# Fitting a Nanobody to an S4 Domain Protein

A phenylalanine sits near the tail of our target, on a helix where greasy side chains mingle with glutamates. The target is an RNA-binding S4 domain-containing protein from a Saprospiraceae bacterium, and the binder is a 117-residue nanobody.

Target sequence: MTSNKLRIDKWLWCVRIFKSRSIAAEYCRKGRVQCGDQELKPSSQIENGMVITVRKDSIRYSYRICSLPAQRLSATLAKDCFENLTPQEELNRLHEKQTSHFYRSDGIRPTKKERRELEEFLEDF

Starting nanobody: EVQLVESGGGLVQTGGSLRLSCTASGSDFTFDAMGWYRQVPGTQYELVAGIADNGIAKYEDSVKGRFTISRDNAKNTLYLQMNSLKPEDTGMYYCAGIILAFNFDSWGQGTQVTVSS

Backbone model:
């Protein structure tokens, strides 16, 4: 039987948002993980349907919690545990940051279709 | 901030071998999948090989049997062993990685592979 609640630091690790539970807890302690305007402590309990935000590298990612796994999952299974609600405005800022690693101002970037090939490969599992 | 740095490219004669490496730095997370793309300037990027976090790999038909992708998650390093190289393998090779939770993809600056006849 799946639990009704789970600690946020464990959930973040189980669904692969962070590579370790201790890193997830550190983000919580620094106020980078929130539900609404409330900062979540590492021990804060979360449940399905909650919307949380994670602030990383000046980008605010938003997720609706969909399931509460008991252990760290593969990438394929983890993607079904949350709905990514990050606003397009934030994704645009992410895109601008990624492009700034090229020397040319107009950027020579792979197209969206080319970039999605690796993502689609992962979805075949 | 995640940075990918490729190495191992160079000039090699047809039939030769090269091993490409790609080291990821500055990461608080593990890539869900990584891969190698190649491009001849002015053409589309081609995904040559990809590997998931569980070790399952996929290859473009033209390199199958000649190239082997692998990753060392502990070292955050991706490898591409390229054997029996052909002139059509010539191009700039880019390491790429994705993290689904962050809608994130990262690409390196590339390493040149040139195969002479």
């Amino acid at each position: 039987m799946t639990s009704n609640k789970l600690r946020i630091d464990k959930w973040l690790w189980c669904v692969r948002i962070f590579k370790s539970r201790s890193i997830a807890a550190e983000y919580c302690r620094k106020g980078r993980v929130q539900c609404g305007d409330q900062e979540l402590k590492p021990s804060s309990q979360i449940e399905n349907g909650m919307v949380i935000t994670v602030r990383k590298d000046s980008i605010r990612y938003s997720y609706r919690i969909c399931s509460l796994p008991a252990q760290r999952l593969s990438a394929t299974l983890a993607k079904d545990c949350f709905e990514n609600l990050t606003p397009q405005e934030e994704l645009n800022r992410l895109h601008e940051k990624q492009t700034s690693h090229f020397y040319r101002s107009d950027g020579i970037r792979p197209t969206k279709k080319e970039r999605r090939e690796l993502e689609e490969f992962l979805e075949d599992f | 901030e995640v940075q990918l740095v490729e190495s191992g490219g160079g000039l090699v004669q047809t039939g030769g071998s090269l091993r490409l490496s790609c080291t990821a730095s500055g990461s608080d997370f593990t890539f869900d999948a990584m891969g190698w793309y190649r491009q001849v300037p002015g053409t589309q990027y081609e995904l040559v090989a990809g590997i998931a976090d569980n070790g399952i790999a996929k290859y473009e038909d033209s390199v199958k049997g000649r190239f082997t992708i692998s990753r060392d998650n502990a070292k955050n390093t991706l490898y591409l062993q390229m054997n029996s190289l052909k002139p059509e393998d010539t191009g700039m090779y880019y390491c790429a990685g994705i993290i689904l939770a962050f809608n994130f993809d990262s690409w390196g600056q590339g390493t040149q592979v040139t195969v002479s006849s």

The phenylalanine is target F121. Numbering runs sequentially along each chain, without an antibody numbering scheme. Every mutation is in the nanobody, and each mutant is compared with the baseline, the best design so far. All structures and binding changes here are computed, and none has been confirmed by measurement.

## 1. A33P

A33, in CDR1, rests against target L118, F121 and L122. Does A33P improve complementarity at the interface?

Prediction: No, binding worsens sharply, and no reliable pose emerges. Proline restricts the backbone and lacks an amide hydrogen, so it may distort the stretch that holds this position against the helix.

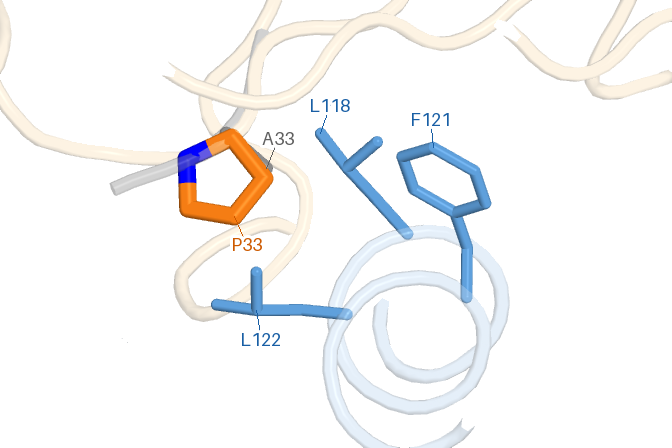
A33P laid onto the baseline pose near target L118, F121 and L122, with the old side chain gray, the new one orange and target residues blue. Only one of the repeated predictions is pictured each time, with dashes for its possible hydrogen bonds; some don't hold up in repeat predictions, and the text doesn't count them.

## 2. A101L

A101, in CDR3, touches target I17 and F82, while its backbone hydrogen-bonds to target Y63 and N84. Is A101L an improvement over the baseline?

Prediction: No, it's a big step backward, with no dependable placement on the target. Leucine suits hydrophobic neighbors, but its three extra carbons probably cannot fit without pulling the backbone from its partners.

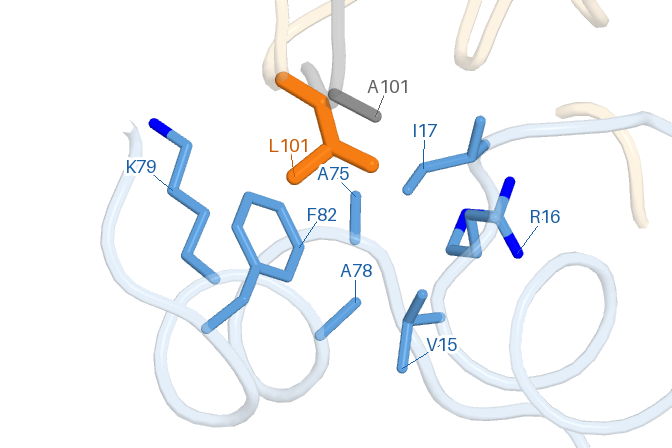
A101L with surrounding target residues, including I17, A75 and F82.

## 3. D53R

D53, in CDR2, lies against target R16 and forms a salt bridge with it. Is binding preserved, improved or reduced following D53R?

Prediction: Greatly reduced. The complex has no trustworthy pose. Reversing the charge likely turns attraction to R16 into repulsion.

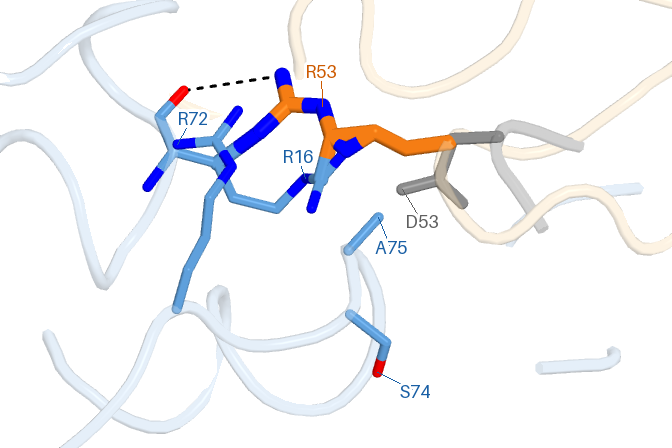
D53R beside target R16, R72, S74 and A75.

## 4. I56F

I56, in CDR2, leans on F125, the target's last residue. Does I56F make for a better fit?

Prediction: No, binding is about unchanged. The new ring touches F125 too and finds no further partner, suggesting that either hydrophobic side chain covers this spot adequately. The baseline keeps isoleucine.

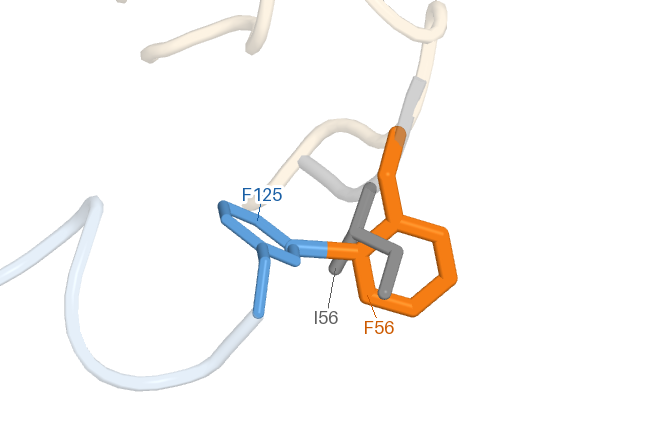
I56F next to target F125.

## 5. D32M

D32, in CDR1, forms a second salt bridge to target R16 and touches target A75. Does D32M improve on the baseline?

Prediction: No, it's a large setback, and the pose becomes uncertain. Methionine is similar in character to the greasy residues nearby but cannot pair with a charge. With D53R, this suggests that R16 needs both of its acidic partners.

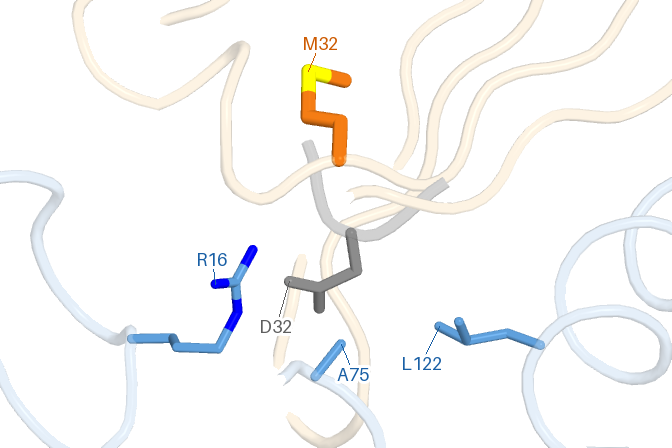
D32M laid onto the baseline pose near target R16, A75 and L122.

## 6. F102M

The nanobody's F102, in CDR3, contacts target I17, K56 and Y61. Does F102M preserve, improve or reduce binding?

Prediction: Roughly preserved. Methionine keeps only the Y61 contact. Elsewhere, nanobody E1 gains a salt bridge to target K97 and nanobody F29 reaches target I17, which may offset the losses. The ring appears dispensable, but the baseline stays as it is.

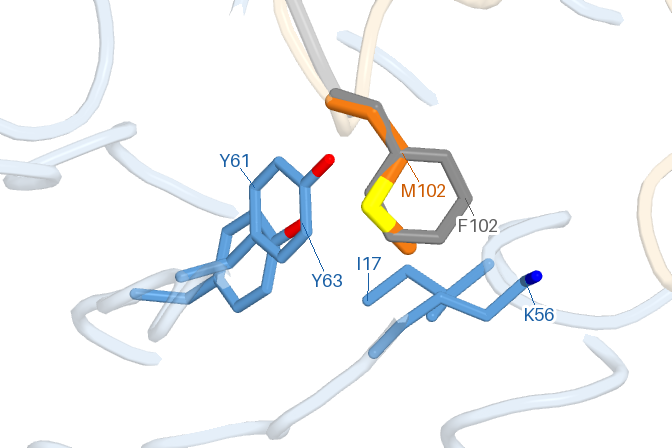
F102M among target I17, K56, Y61 and Y63.

## 7. D105E

D105, in CDR3, forms a salt bridge with target R115 and a backbone hydrogen bond to target Q98. Does D105E improve complementarity?

Prediction: Yes, binding improves. Glutamate gives up the Q98 hydrogen bond but keeps the salt bridge and now also lies against R115. In the nanobody framework, Y37 gains a hydrogen bond to the R115 backbone, and the G108 backbone gains one to target H101.

One extra methylene plausibly lets the acid meet the arginine while its neighbors settle more comfortably. D105E joins the baseline.

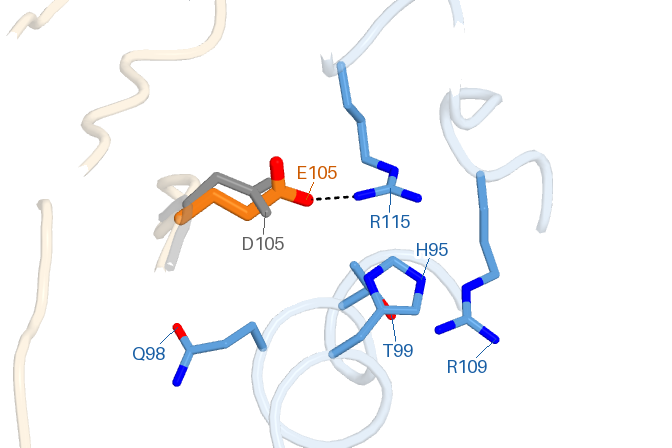
D105E with nearby target residues, including Q98, R109 and R115.

## 8. F102L

In the new baseline, nanobody F102 still touches target I17, K56 and Y61. Is F102L an improvement?

Prediction: Yes, an improvement. Leucine retains K56 and Y61 and lets go of I17. The contacts alone don't explain the gain. Perhaps a compact, branched side chain fits more easily than a broad ring or a flexible methionine. F102L is carried forward alongside D105E.

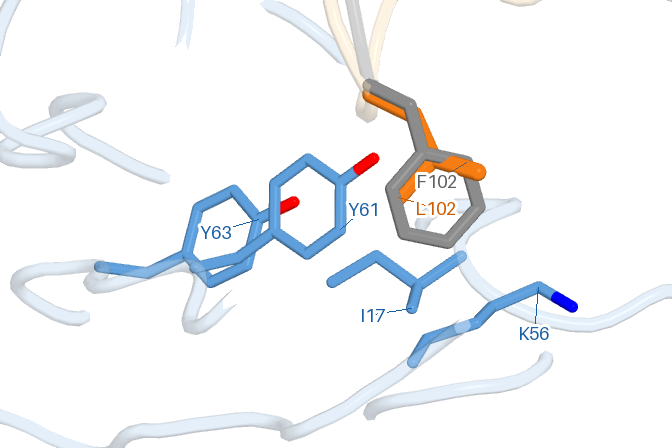
F102L among target I17, K56, Y61 and Y63.

## 9. G50S

G50, in CDR2, only grazes target L118 and F121. Is binding preserved, improved or reduced with G50S?

Prediction: Improved. Serine sits against F121. Elsewhere, nanobody L100 picks up contact with target K79, while nanobody Y37 loses a hydrogen bond to the target's L118 backbone. A small, neutral side chain probably fills space that glycine leaves empty. The baseline now carries D105E+F102L+G50S.

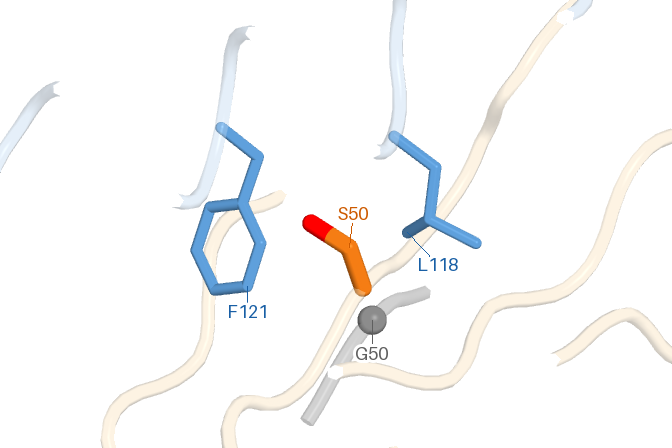
G50S facing target L118 and F121.

## 10. F104S

F104, in CDR3, starts out against target L94 and Q98, but in the current baseline it merely brushes Q98. Does F104S improve the fit?

Prediction: No, binding worsens greatly. Serine touches target L94, and contacts shift widely. CDR1 rearranges around target K19, nanobody Y37 loses its bond to the R115 backbone, and nanobody Y45 leaves target R109.

The old ring's slight contact with the target doesn't account for so large a drop. It may instead support the shape of CDR3 from within the nanobody.

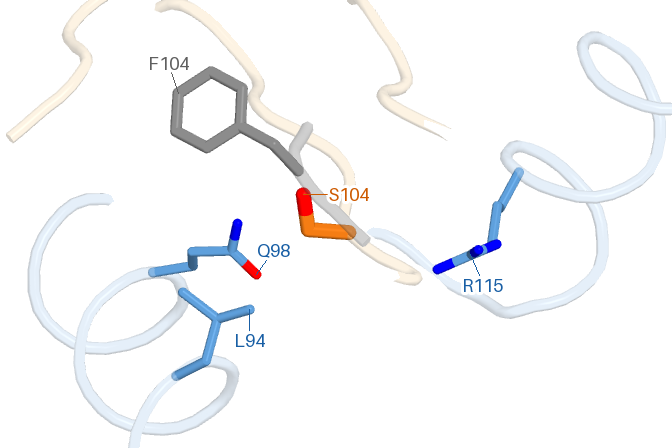
F104S near target L94, Q98 and R115.

## 11. E105F

Nanobody E105 now lies against target Q98 and R115, with a salt bridge to the latter. Does E105F beat the baseline?

Prediction: No, it's a step backward. The ring contacts target E114, R115 and L118, but the salt bridge is gone. Nanobody Y37 also loses its R115 backbone bond, and nanobody A33 parts from L118. Added hydrophobic contact apparently fails to make up for the missing charge, so glutamate stays.

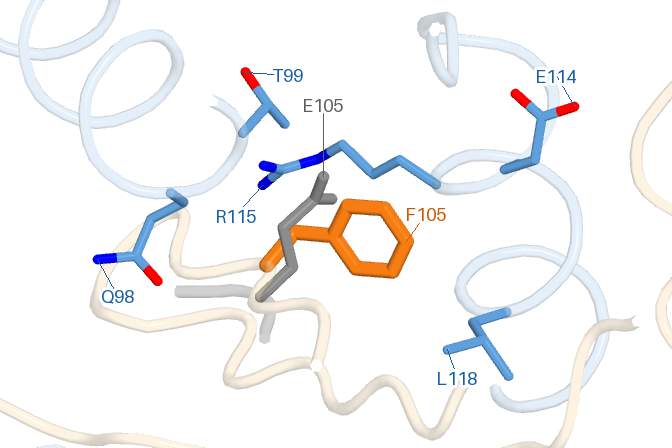
E105F with nearby target residues, including E114, R115 and L118.

## 12. A52Y

A52, in CDR2, nestles against target F121 and F125. Does A52Y preserve, improve or reduce binding?

Prediction: Reduced by a wide margin, with no convincing pose. Two aromatic neighbors might seem to invite a third, but they already touch alanine's methyl group, so tyrosine likely has too little room.

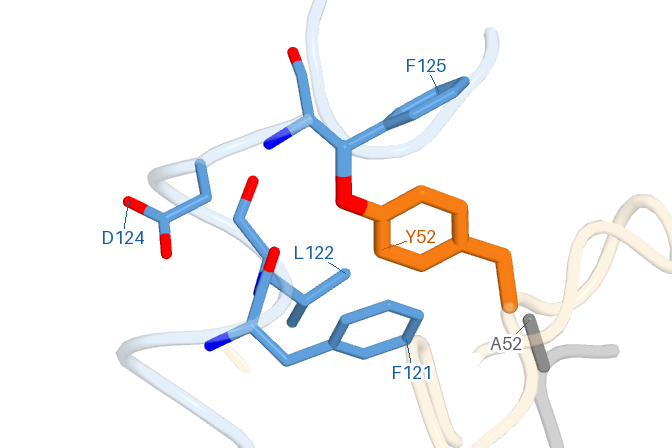
A52Y near target F121, L122, D124 and F125.

## 13. K58I

K58, in CDR2, lies against target F121 and, in this baseline, forms a salt bridge with target D124. Does K58I improve complementarity?

Prediction: No, binding worsens severely, and the model cannot place the nanobody reliably. Lysine offers a long carbon stem for the ring and a charged tip for the acid. Shorter, uncharged isoleucine probably cannot serve both.

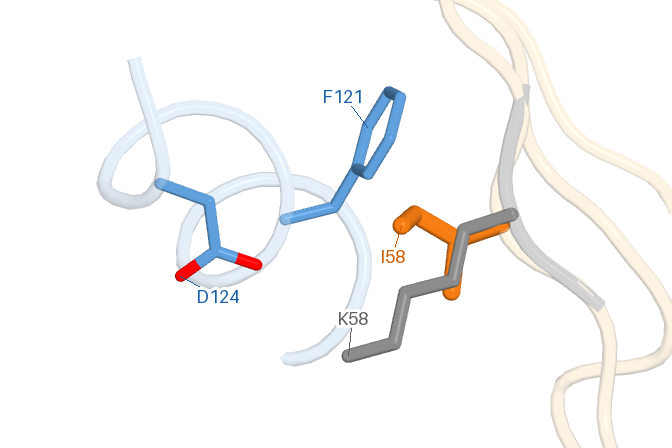
K58I laid onto the baseline pose beside target F121 and D124.

## 14. L100G

L100, in CDR3, touches target A75, K79, E119 and L122. Is L100G an improvement over the baseline?

Prediction: No, it's a long step backward. Glycine makes no lasting contact. Nanobody A101 loses target F82, and nanobody L102 loses its backbone bond to target Y61, although new contacts appear toward the nanobody's N-terminus. Removing leucine likely leaves a gap and loosens the loop around it.

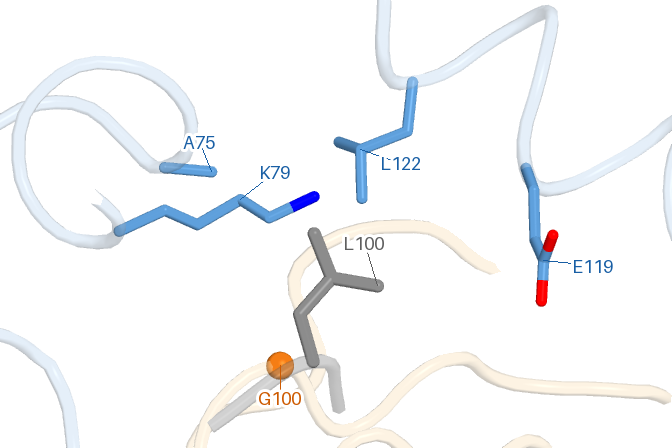
L100G among target A75, K79, E119 and L122.

## 15. S50D

Nanobody S50 rests on target F121. Is binding preserved, improved or reduced following S50D?

Prediction: Strongly reduced. Aspartate touches both L118 and F121, while nanobody A33 loses L118 and nanobody Y37 loses its R115 backbone bond. New contacts, such as nanobody Y45 with target R104, don't compensate. Pressing a charge against hydrophobic residues, near target E117, probably carries a cost that neutral serine avoids.

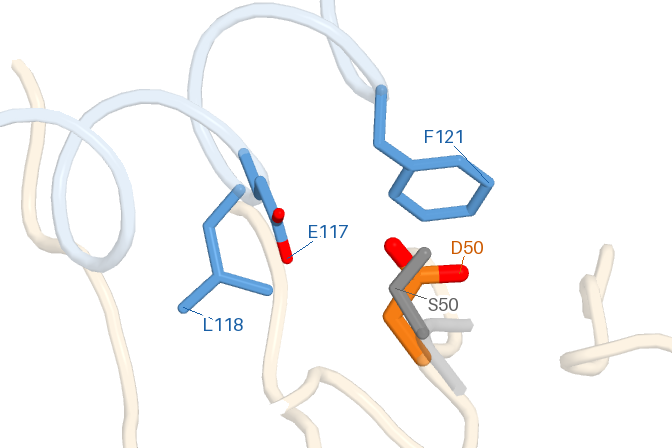
S50D facing target E117, L118 and F121.

## What this target wants

The best design is D105E+F102L+G50S, predicted to bind far better than the starting nanobody, with a confidently modelled interface.

Final nanobody: EVQLVESGGGLVQTGGSLRLSCTASGSDFTFDAMGWYRQVPGTQYELVASIADNGIAKYEDSVKGRFTISRDNAKNTLYLQMNSLKPEDTGMYYCAGIILALNFESWGQGTQVTVSS

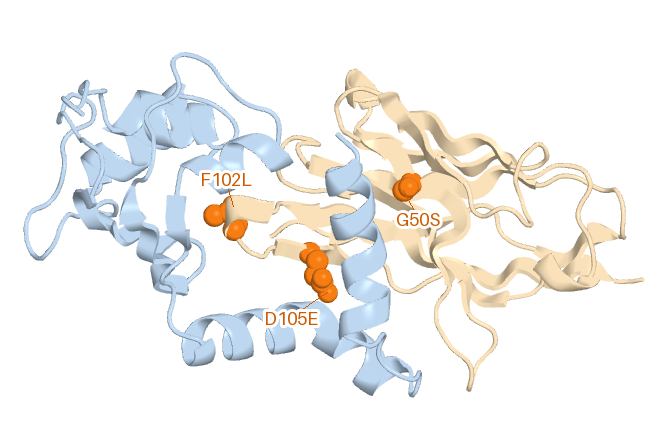
The final complex, with the target pale blue, the nanobody pale orange and the side chains that differ from the start as orange spheres.

The predictions favor small, neutral side chains on the hydrophobic patch formed by target L118, F121, L122 and F125: alanine at nanobody positions 33 and 52, and serine at 50. Position 56 accepts isoleucine or phenylalanine. Framework residues Y37, Y45, L47 and W107 also line the modelled interface, though none is mutated here.

Charged target residues are best met with opposite charges. The favored pairings are nanobody D32 and D53 with target R16, nanobody K58 with target D124, and nanobody E105 with target R115, where glutamate does better than aspartate.

In CDR3, the predictions favor leucine at 100 to span target A75 and L122, alanine at 101 beside target I17 and F82, and leucine at 102 against target Y61. Phenylalanine is worth keeping at 104 despite its scant contact with the target.

They weigh against bulk at 52 or 101, proline at 33, an acid at 50, stripping down the side chains at 100 or 104, and trading a salt bridge for hydrophobic surface or a like charge.